# Shaping a minibinder for autophagy-related protein 1

A loop cysteine marks this site on autophagy-related protein 1 from Nectriaceae. In the starting design, the strands of a 67-residue minibinder gather around it, while a binder helix rests on a neighbouring leucine-bearing helix of the target. Every structure and every effect on binding described here comes from computation, not experiment.

Target sequence: MSCHSQADSLCIAMEYVPTGDLQTYLRDHPALPEDDSRQITSQVLRGLAIMHGEGFAHRDIKPQNVLIQQRPTPTEPGPWWVKLSDFGISKRLEAAASGATTVIGTAEYMAPERLRCLPDIKYPAADMWALGVMTFSILTKSCMFPSPLRILEYETSPDTLFPRGSLDDFHVSSDGQAFIRALLRLKPDERLDSKAAICHAWVQSWMPSAPMIPDDRSE

Starting binder: GKEELLEFFRSLAKKKGAVMERVEDGDLPIIRAYDPEKDEVLASIPFEATPEEEADRMLEIFKKLVE

This is the structural model for those sequences.
Amino acid sequence: MSCHSQADSLCIAMEYVPTGDLQTYLRDHPALPEDDSRQITSQVLRGLAIMHGEGFAHRDIKPQNVLIQQRPTPTEPGPWWVKLSDFGISKRLEAAASGATTVIGTAEYMAPERLRCLPDIKYPAADMWALGVMTFSILTKSCMFPSPLRILEYETSPDTLFPRGSLDDFHVSSDGQAFIRALLRLKPDERLDSKAAICHAWVQSWMPSAPMIPDDRSE
Amino acid sequence: GKEELLEFFRSLAKKKGAVMERVEDGDLPIIRAYDPEKDEVLASIPFEATPEEEADRMLEIFKKLVE
Repeated sequence: MSCHSQADSLCIAMEYVPTGDLQTYLRDHPALPEDDSRQITSQVLRGLAIMHGEGFAHRDIKPQNVLIQQRPTPTEPGPWWVKLSDFGISKRLEAAASGATTVIGTAEYMAPERLRCLPDIKYPAADMWALGVMTFSILTKSCMFPSPLRILEYETSPDTLFPRGSLDDFHVSSDGQAFIRALLRLKPDERLDSKAAICHAWVQSWMPSAPMIPDDRSE
Repeated sequence: GKEELLEFFRSLAKKKGAVMERVEDGDLPIIRAYDPEKDEVLASIPFEATPEEEADRMLEIFKKLVE
């Protein structure tokens, strides 16, 4: 009864918001508060976890491929709802914007192992790297790796170059910073995977689908 | 510059008995120096996506990383 009514209302609200991509939104609006950023990141993560559990990877995680189905407005403070697009939509939009010139792919969200063209790339782990870079971009409106030089520099000194100062300036919690750091491990096998990421404290604090007050009184 | 960076990759491949090749990851072209006998990537760069003004700094890093 109550769950059905709430679900129906949410679906209706989503149909009223025109689609747009997250890259365009971030360009035109202030940096999102951590709670809003967490909602977006967690929904993308859930999509990735489903794909990775089925043995697939997205391979093109970036804000241009995150479509906004619903966002808060002054009169409707409901939750964000986003979904991943396939990468073909992103290419068509970029081609239209550039006037049909050939678009060179960007390295900004590519994991180090992809940039090195190593054999047997673990693409689900590369998706998780891109999620970390995108989460930073949502929180700060800045690309952590705007050029290949910055990725190369990060590889030489990741602990020193992790952008704690920038994340502090945007008041990102210690859990949020730890989440991003875990996604930005250089070695794919040390990187937080999608299954573990769903259980991360930063992600779990957004999804209170069950009572958050534990009952310690056993009967 | 980028021409010097490209010459570095060419020289590295020759010095190590490796090959310099262009590979792609989706729409992103990547230049690499690859040793097929060891199955080892000695260095790689998305050359076309590298800004001209960053090439000298990247070259410095690659020289340090290689030896």

Mutations are always in the binder, and each mutant is built on and compared with the best design so far, the incumbent.

## The strands and the cysteine loop

Is the interaction likely to be reinforced by Leu28→Lys/Pro29→Arg/Ile61→Tyr? No, it is likely to be severely undermined. In the binder's second strand, Leu28 lies against target Gly105, Thr106, Ala107 and Met110, and Pro29 grazes target Ile104; on the binder's second helix, Ile61 touches target Leu152. The mutant cannot be placed reliably. A charge on that largely nonpolar patch is a plausible cause, though any of the mutations could contribute.

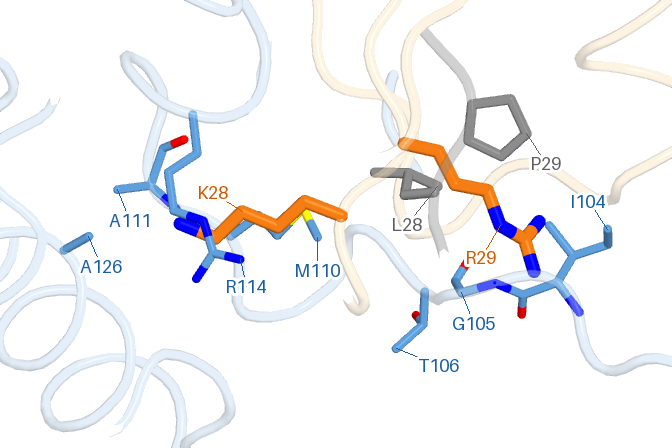
Leu28→Lys/Pro29→Arg overlaid on the earlier pose near target Ile104, Gly105 and Met110, with old side chains gray, new ones orange and target residues blue. Dashes in these pictures mark polar contacts in a single prediction; the description keeps to bonds found in a majority of the models.

Is Arg32→Val/Ser44→Ala tolerated without loss of affinity? No, predicted affinity falls sharply. Binder Arg32, in the second strand, hydrogen-bonds to the backbone of target Cys117, and Ser44, in the third, to that of target Leu115. Neither new side chain can make such a bond, and no dependable pose emerges.

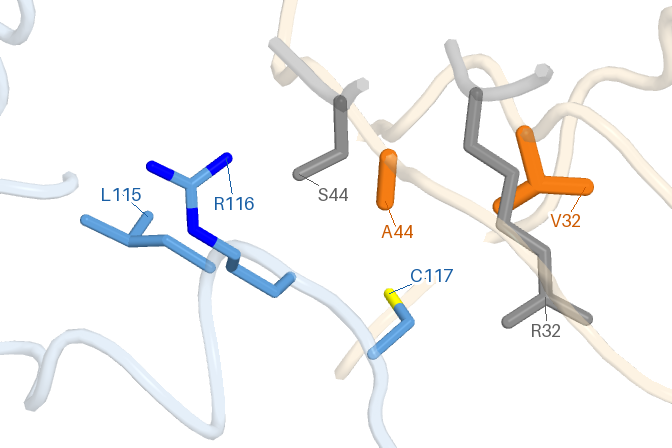
Arg32→Val/Ser44→Ala overlaid on the earlier pose beside target Leu115, Arg116 and Cys117.

Would swapping the incumbent for Val23→Arg/Phe62→His improve our hit? No, a major setback is predicted. Binder Val23, in the first strand, touches target Cys117, and the helical Phe62 meets target Leu152. Both greasy side chains become polar, which may explain why the binding mode turns uncertain.

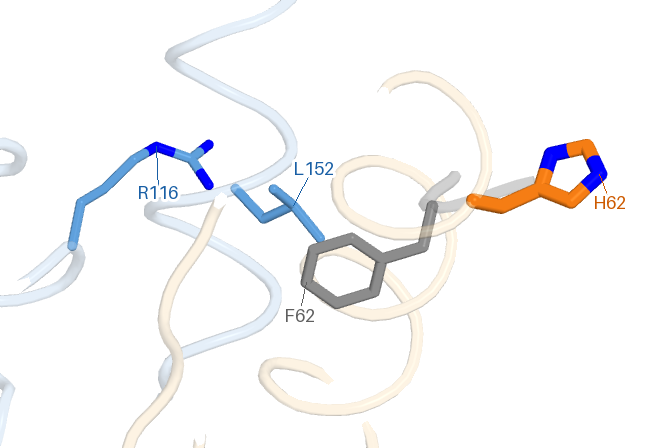
Phe62→His overlaid on the earlier pose near target Arg116 and Leu152.

Can Asp39→Asn/Ser44→Ala be regarded as beneficial? Yes, it is computed to help binding, and it becomes the incumbent. In the binder's third strand, neutral Asn39 settles against target Pro119, which the aspartate only skimmed. Ala44 gives up the hydrogen bond but still touches target Arg116, while binder Arg32 loses its packing against target Cys117. The serine's bond appears dispensable, which points to Arg32→Val as the likelier culprit in the earlier pairing.

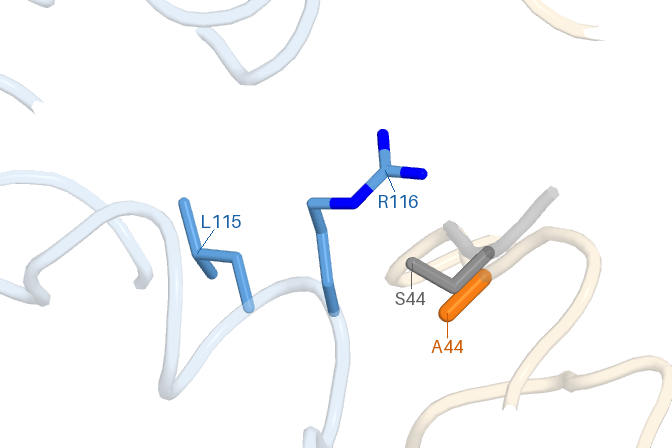
Ser44→Ala beside target Leu115 and Arg116.

Is Asp25→Trp/Ile30→Tyr a gain, a loss or neutral for binding? A large predicted loss. Binder Asp25, in the first strand, forms a salt bridge with target Arg114, and Ile30, in the second, fits against target Leu115 and Cys117. The aromatics remove the charge and probably crowd the site, and the complex can no longer be modelled with confidence.

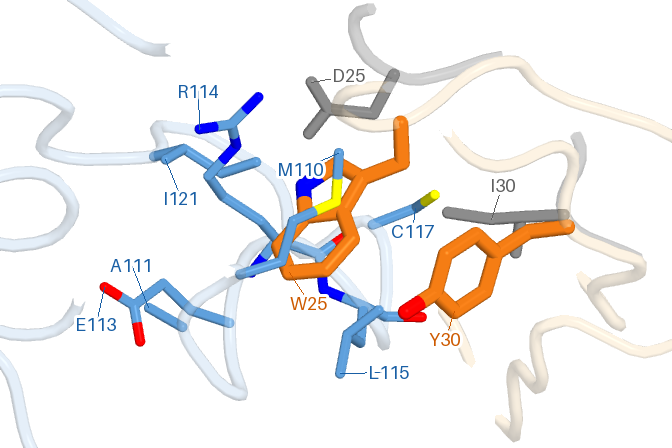
Asp25→Trp/Ile30→Tyr overlaid on the earlier pose near target Arg114, Leu115 and Cys117.

Is Val23→Leu/Ala49→Asn likely to strengthen the interaction? No, it is likely to weaken it greatly. Binder Leu23 keeps target Cys117 and reaches Thr101, while Asn49, in a binder loop, loses alanine's faint touch on target Pro148. The pose seems to shift: binder residues 27 and 28 gain backbone hydrogen bonds to target Val103, but Asp25 loses its salt bridge, Ile30 leaves target Leu115, and Glu54 loses its hydrogen bond to target Ser147. The new bonds apparently do not repay these losses.

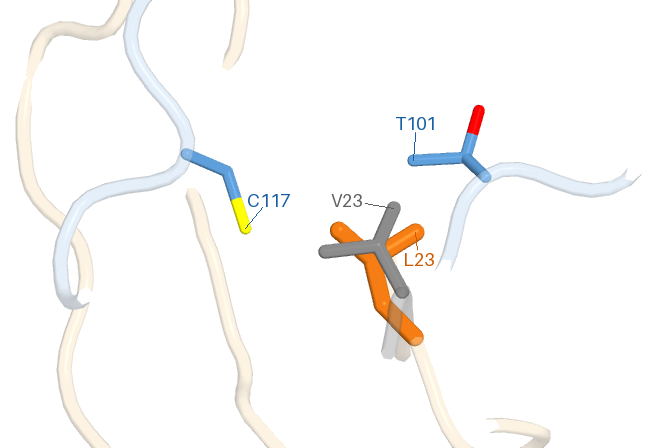
Val23→Leu beside target Thr101 and Cys117, with the old binder overlaid on the new pose.

## Around target Ala107 and Met110

Does affinity survive Leu28→Phe/Glu54→Asp/Met58→Arg? No, it is expected to drop steeply. Besides enlarging binder residue 28, this mutant shortens the helical Glu54, which reaches target Ser147, and puts a charge where Met58 nestles among target Pro148, Leu149 and Leu152. No trustworthy pose remains, and the blame cannot be divided.

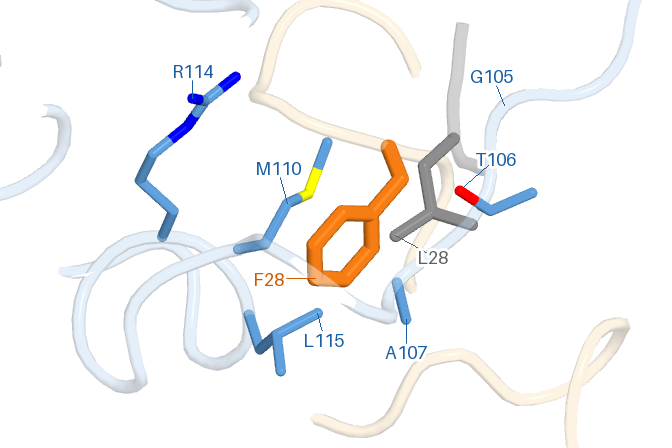
Leu28→Phe overlaid on the earlier pose near target Gly105, Ala107 and Met110.

Would Leu28→Tyr/Val41→Tyr/Pro46→Leu make a better hit than the incumbent? No, the prediction is far poorer. Binder Leu28 covers target Ala107 and Met110, while the third strand sets Val41 against target Leu118 and Pro46 against target Pro148. All three side chains grow, perhaps beyond the room available, and the binder's placement becomes doubtful.

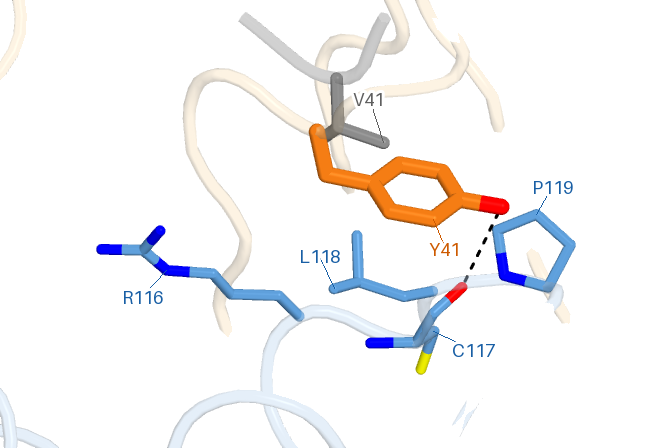
Val41→Tyr near target Arg116, Cys117, Leu118 and Pro119.

Does Asp27→Gly/Leu28→Val benefit engagement of the target? Yes, the models favor it, and it takes over as incumbent. Gly27, in a binder loop, keeps the backbone hydrogen bond to target Gly105, and Val28 adds target Thr106 to the incumbent's contacts. Binder Asp25 now also meets target Tyr123, and Pro46 meets target Leu115. A flexible loop and a smaller, strand-favoring side chain may together allow a closer fit.

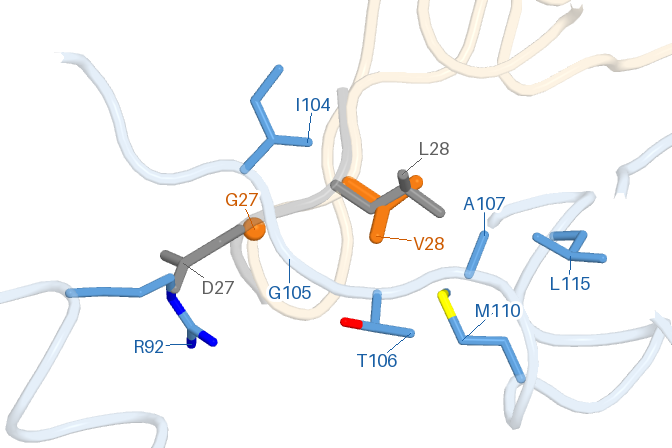
Asp27→Gly/Leu28→Val near target Gly105, Thr106, Ala107 and Met110.

## Strand contacts from target Gly105 to Cys117

How should Glu24→Gln/Arg32→Ala be classed for binding? As a heavy predicted loss. Binder Glu24, in the first strand, only brushes target Cys117, whereas Arg32 bonds to its backbone. Alanine cannot do so, making it the likelier reason that no convincing pose is found.

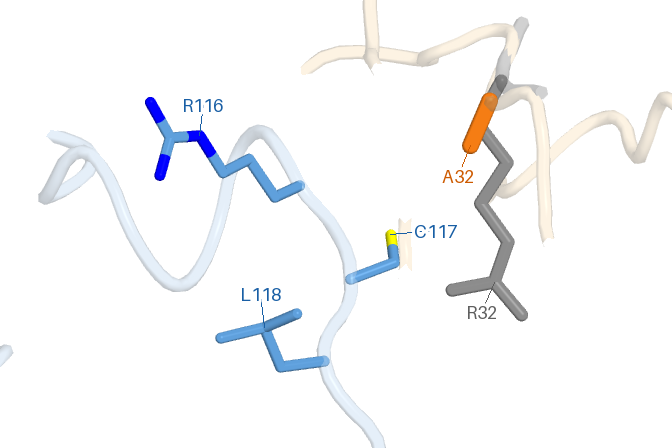
Arg32→Ala overlaid on the earlier pose beside target Arg116, Cys117 and Leu118.

Should we expect Gly26→Trp/Val28→Phe to reinforce the interaction? No, it is likely undermined. Replacing a loop glycine that scarcely reached the target, binder Trp26 contacts target Arg59, Arg92, Leu93 and Tyr123. However, Phe28 keeps only target Ala107 and Met110, and binder Gly27 loses its bond to target Gly105. The added bulk seems to pry the loop away.

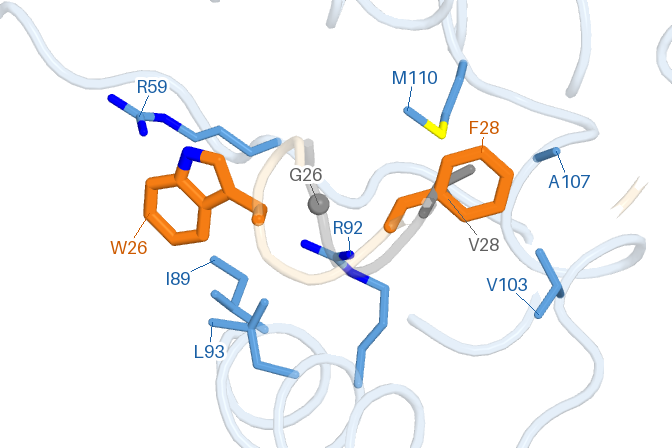
Gly26→Trp/Val28→Phe near target Arg59, Arg92, Leu93, Ala107 and Met110.

Can the binder take Val23→Leu/Asp25→Lys/Gly27→Ala and keep its affinity? No, modelled affinity is much lower. Binder Leu23 still touches target Cys117, but Lys25 forfeits the salt bridge to target Arg114 and the hydrogen bond to target Tyr123, plausibly through charge repulsion. Binder Ala27 and Val28 both let go of target Gly105.

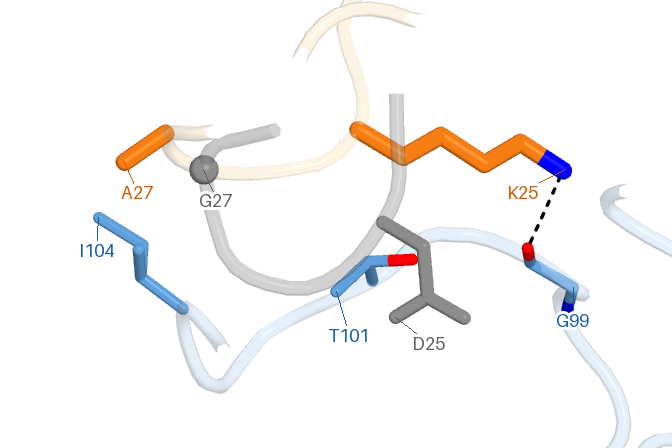
Asp25→Lys/Gly27→Ala near target Gly99, Thr101 and Ile104, with the old binder overlaid on the new pose.

Would trading the incumbent for Pro29→Ser/Arg32→Gln be an improvement? No, it is a predicted setback. Binder residue 29 makes no lasting target contact in either form. Gln32 merely skims target Arg116 and Cys117, and is perhaps too short to make arginine's hydrogen bond.

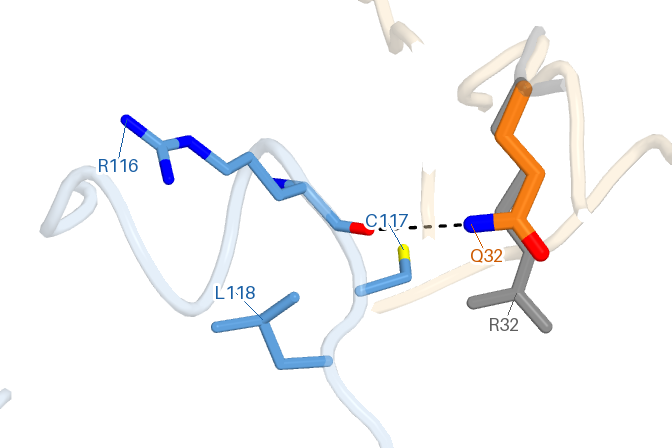
Arg32→Gln beside target Arg116, Cys117 and Leu118.

## The helix facing target Leu152

Is Phe47→Trp/Glu53→Ser/Leu65→Met good for engagement? Yes, a benefit is computed, and this is the new incumbent. Binder residues 47, in a loop, and 53, in the helix, have no stable target contact before or after. Near the helix end, Met65 rests on target Leu152, which leucine hardly reached. Methionine's longer, flexible chain may help, though the other mutations could act indirectly.

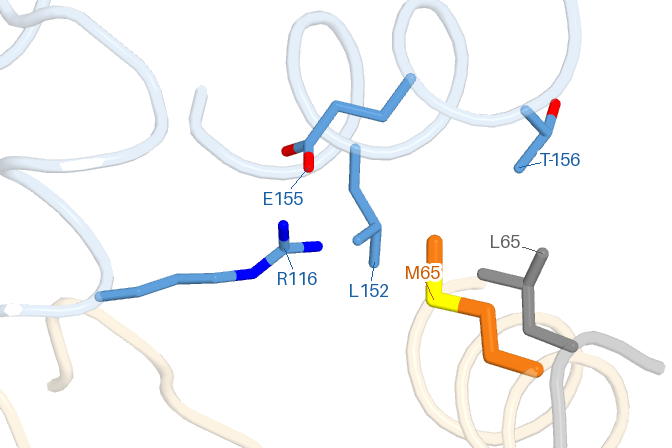
Leu65→Met near target Leu152, Glu155 and Thr156.

Does Arg32→Val/Met65→Asn count as gain, loss or neutral? A severe loss of binding is predicted. Binder Val32 cannot bond to the target Cys117 backbone, and short, polar Asn65 is a poor match for target Leu152. The mutant finds no reliable pose.

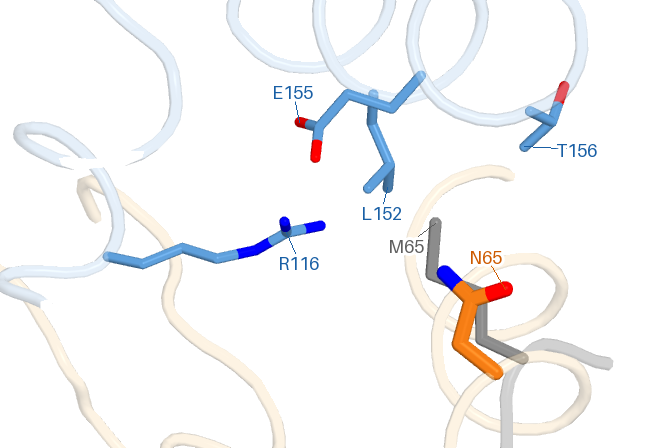
Met65→Asn overlaid on the earlier pose near target Leu152, Glu155 and Thr156.

## What this target wants

The best design carries Asp27→Gly/Leu28→Val/Asp39→Asn/Ser44→Ala/Phe47→Trp/Glu53→Ser/Leu65→Met. Its interface is confidently modelled, and its predicted binding is far better than the start's.

Final binder: GKEELLEFFRSLAKKKGAVMERVEDGGVPIIRAYDPEKNEVLAAIPWEATPESEADRMLEIFKKMVE

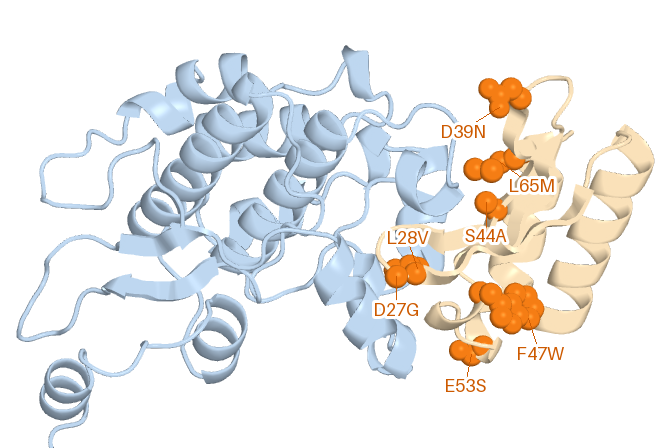
The final complex, with the target pale blue, the binder pale orange and side chains that differ from the start as orange spheres.

Because mutations came in groups, each preference is an inference. The predictions favor keeping the binder's polar anchors: Asp25 for target Arg114 and Tyr123, Arg32 for the target Cys117 backbone, and Glu54 for target Ser147. Binder Arg57 also pairs with target Glu153, though it was never varied.

Along the binder strands they favor compact nonpolar side chains: Val23 and Ile30 at target Cys117, Val28 at Ala107 and Met110, Val41 at Leu118, Ala44 at Arg116, and Pro46 at Leu115 and Pro148. Glycine suits binder loop positions 26 and 27, and neutral Asn39 suits target Pro119. On the binder helix, they favor hydrophobic Met58, Ile61, Phe62 and Met65 around target Leu152.

They disfavor aromatics or lysine at binder position 28, extra bulk at the strand contacts, loss of the charge at 25 or 32, and polar side chains facing target Leu152.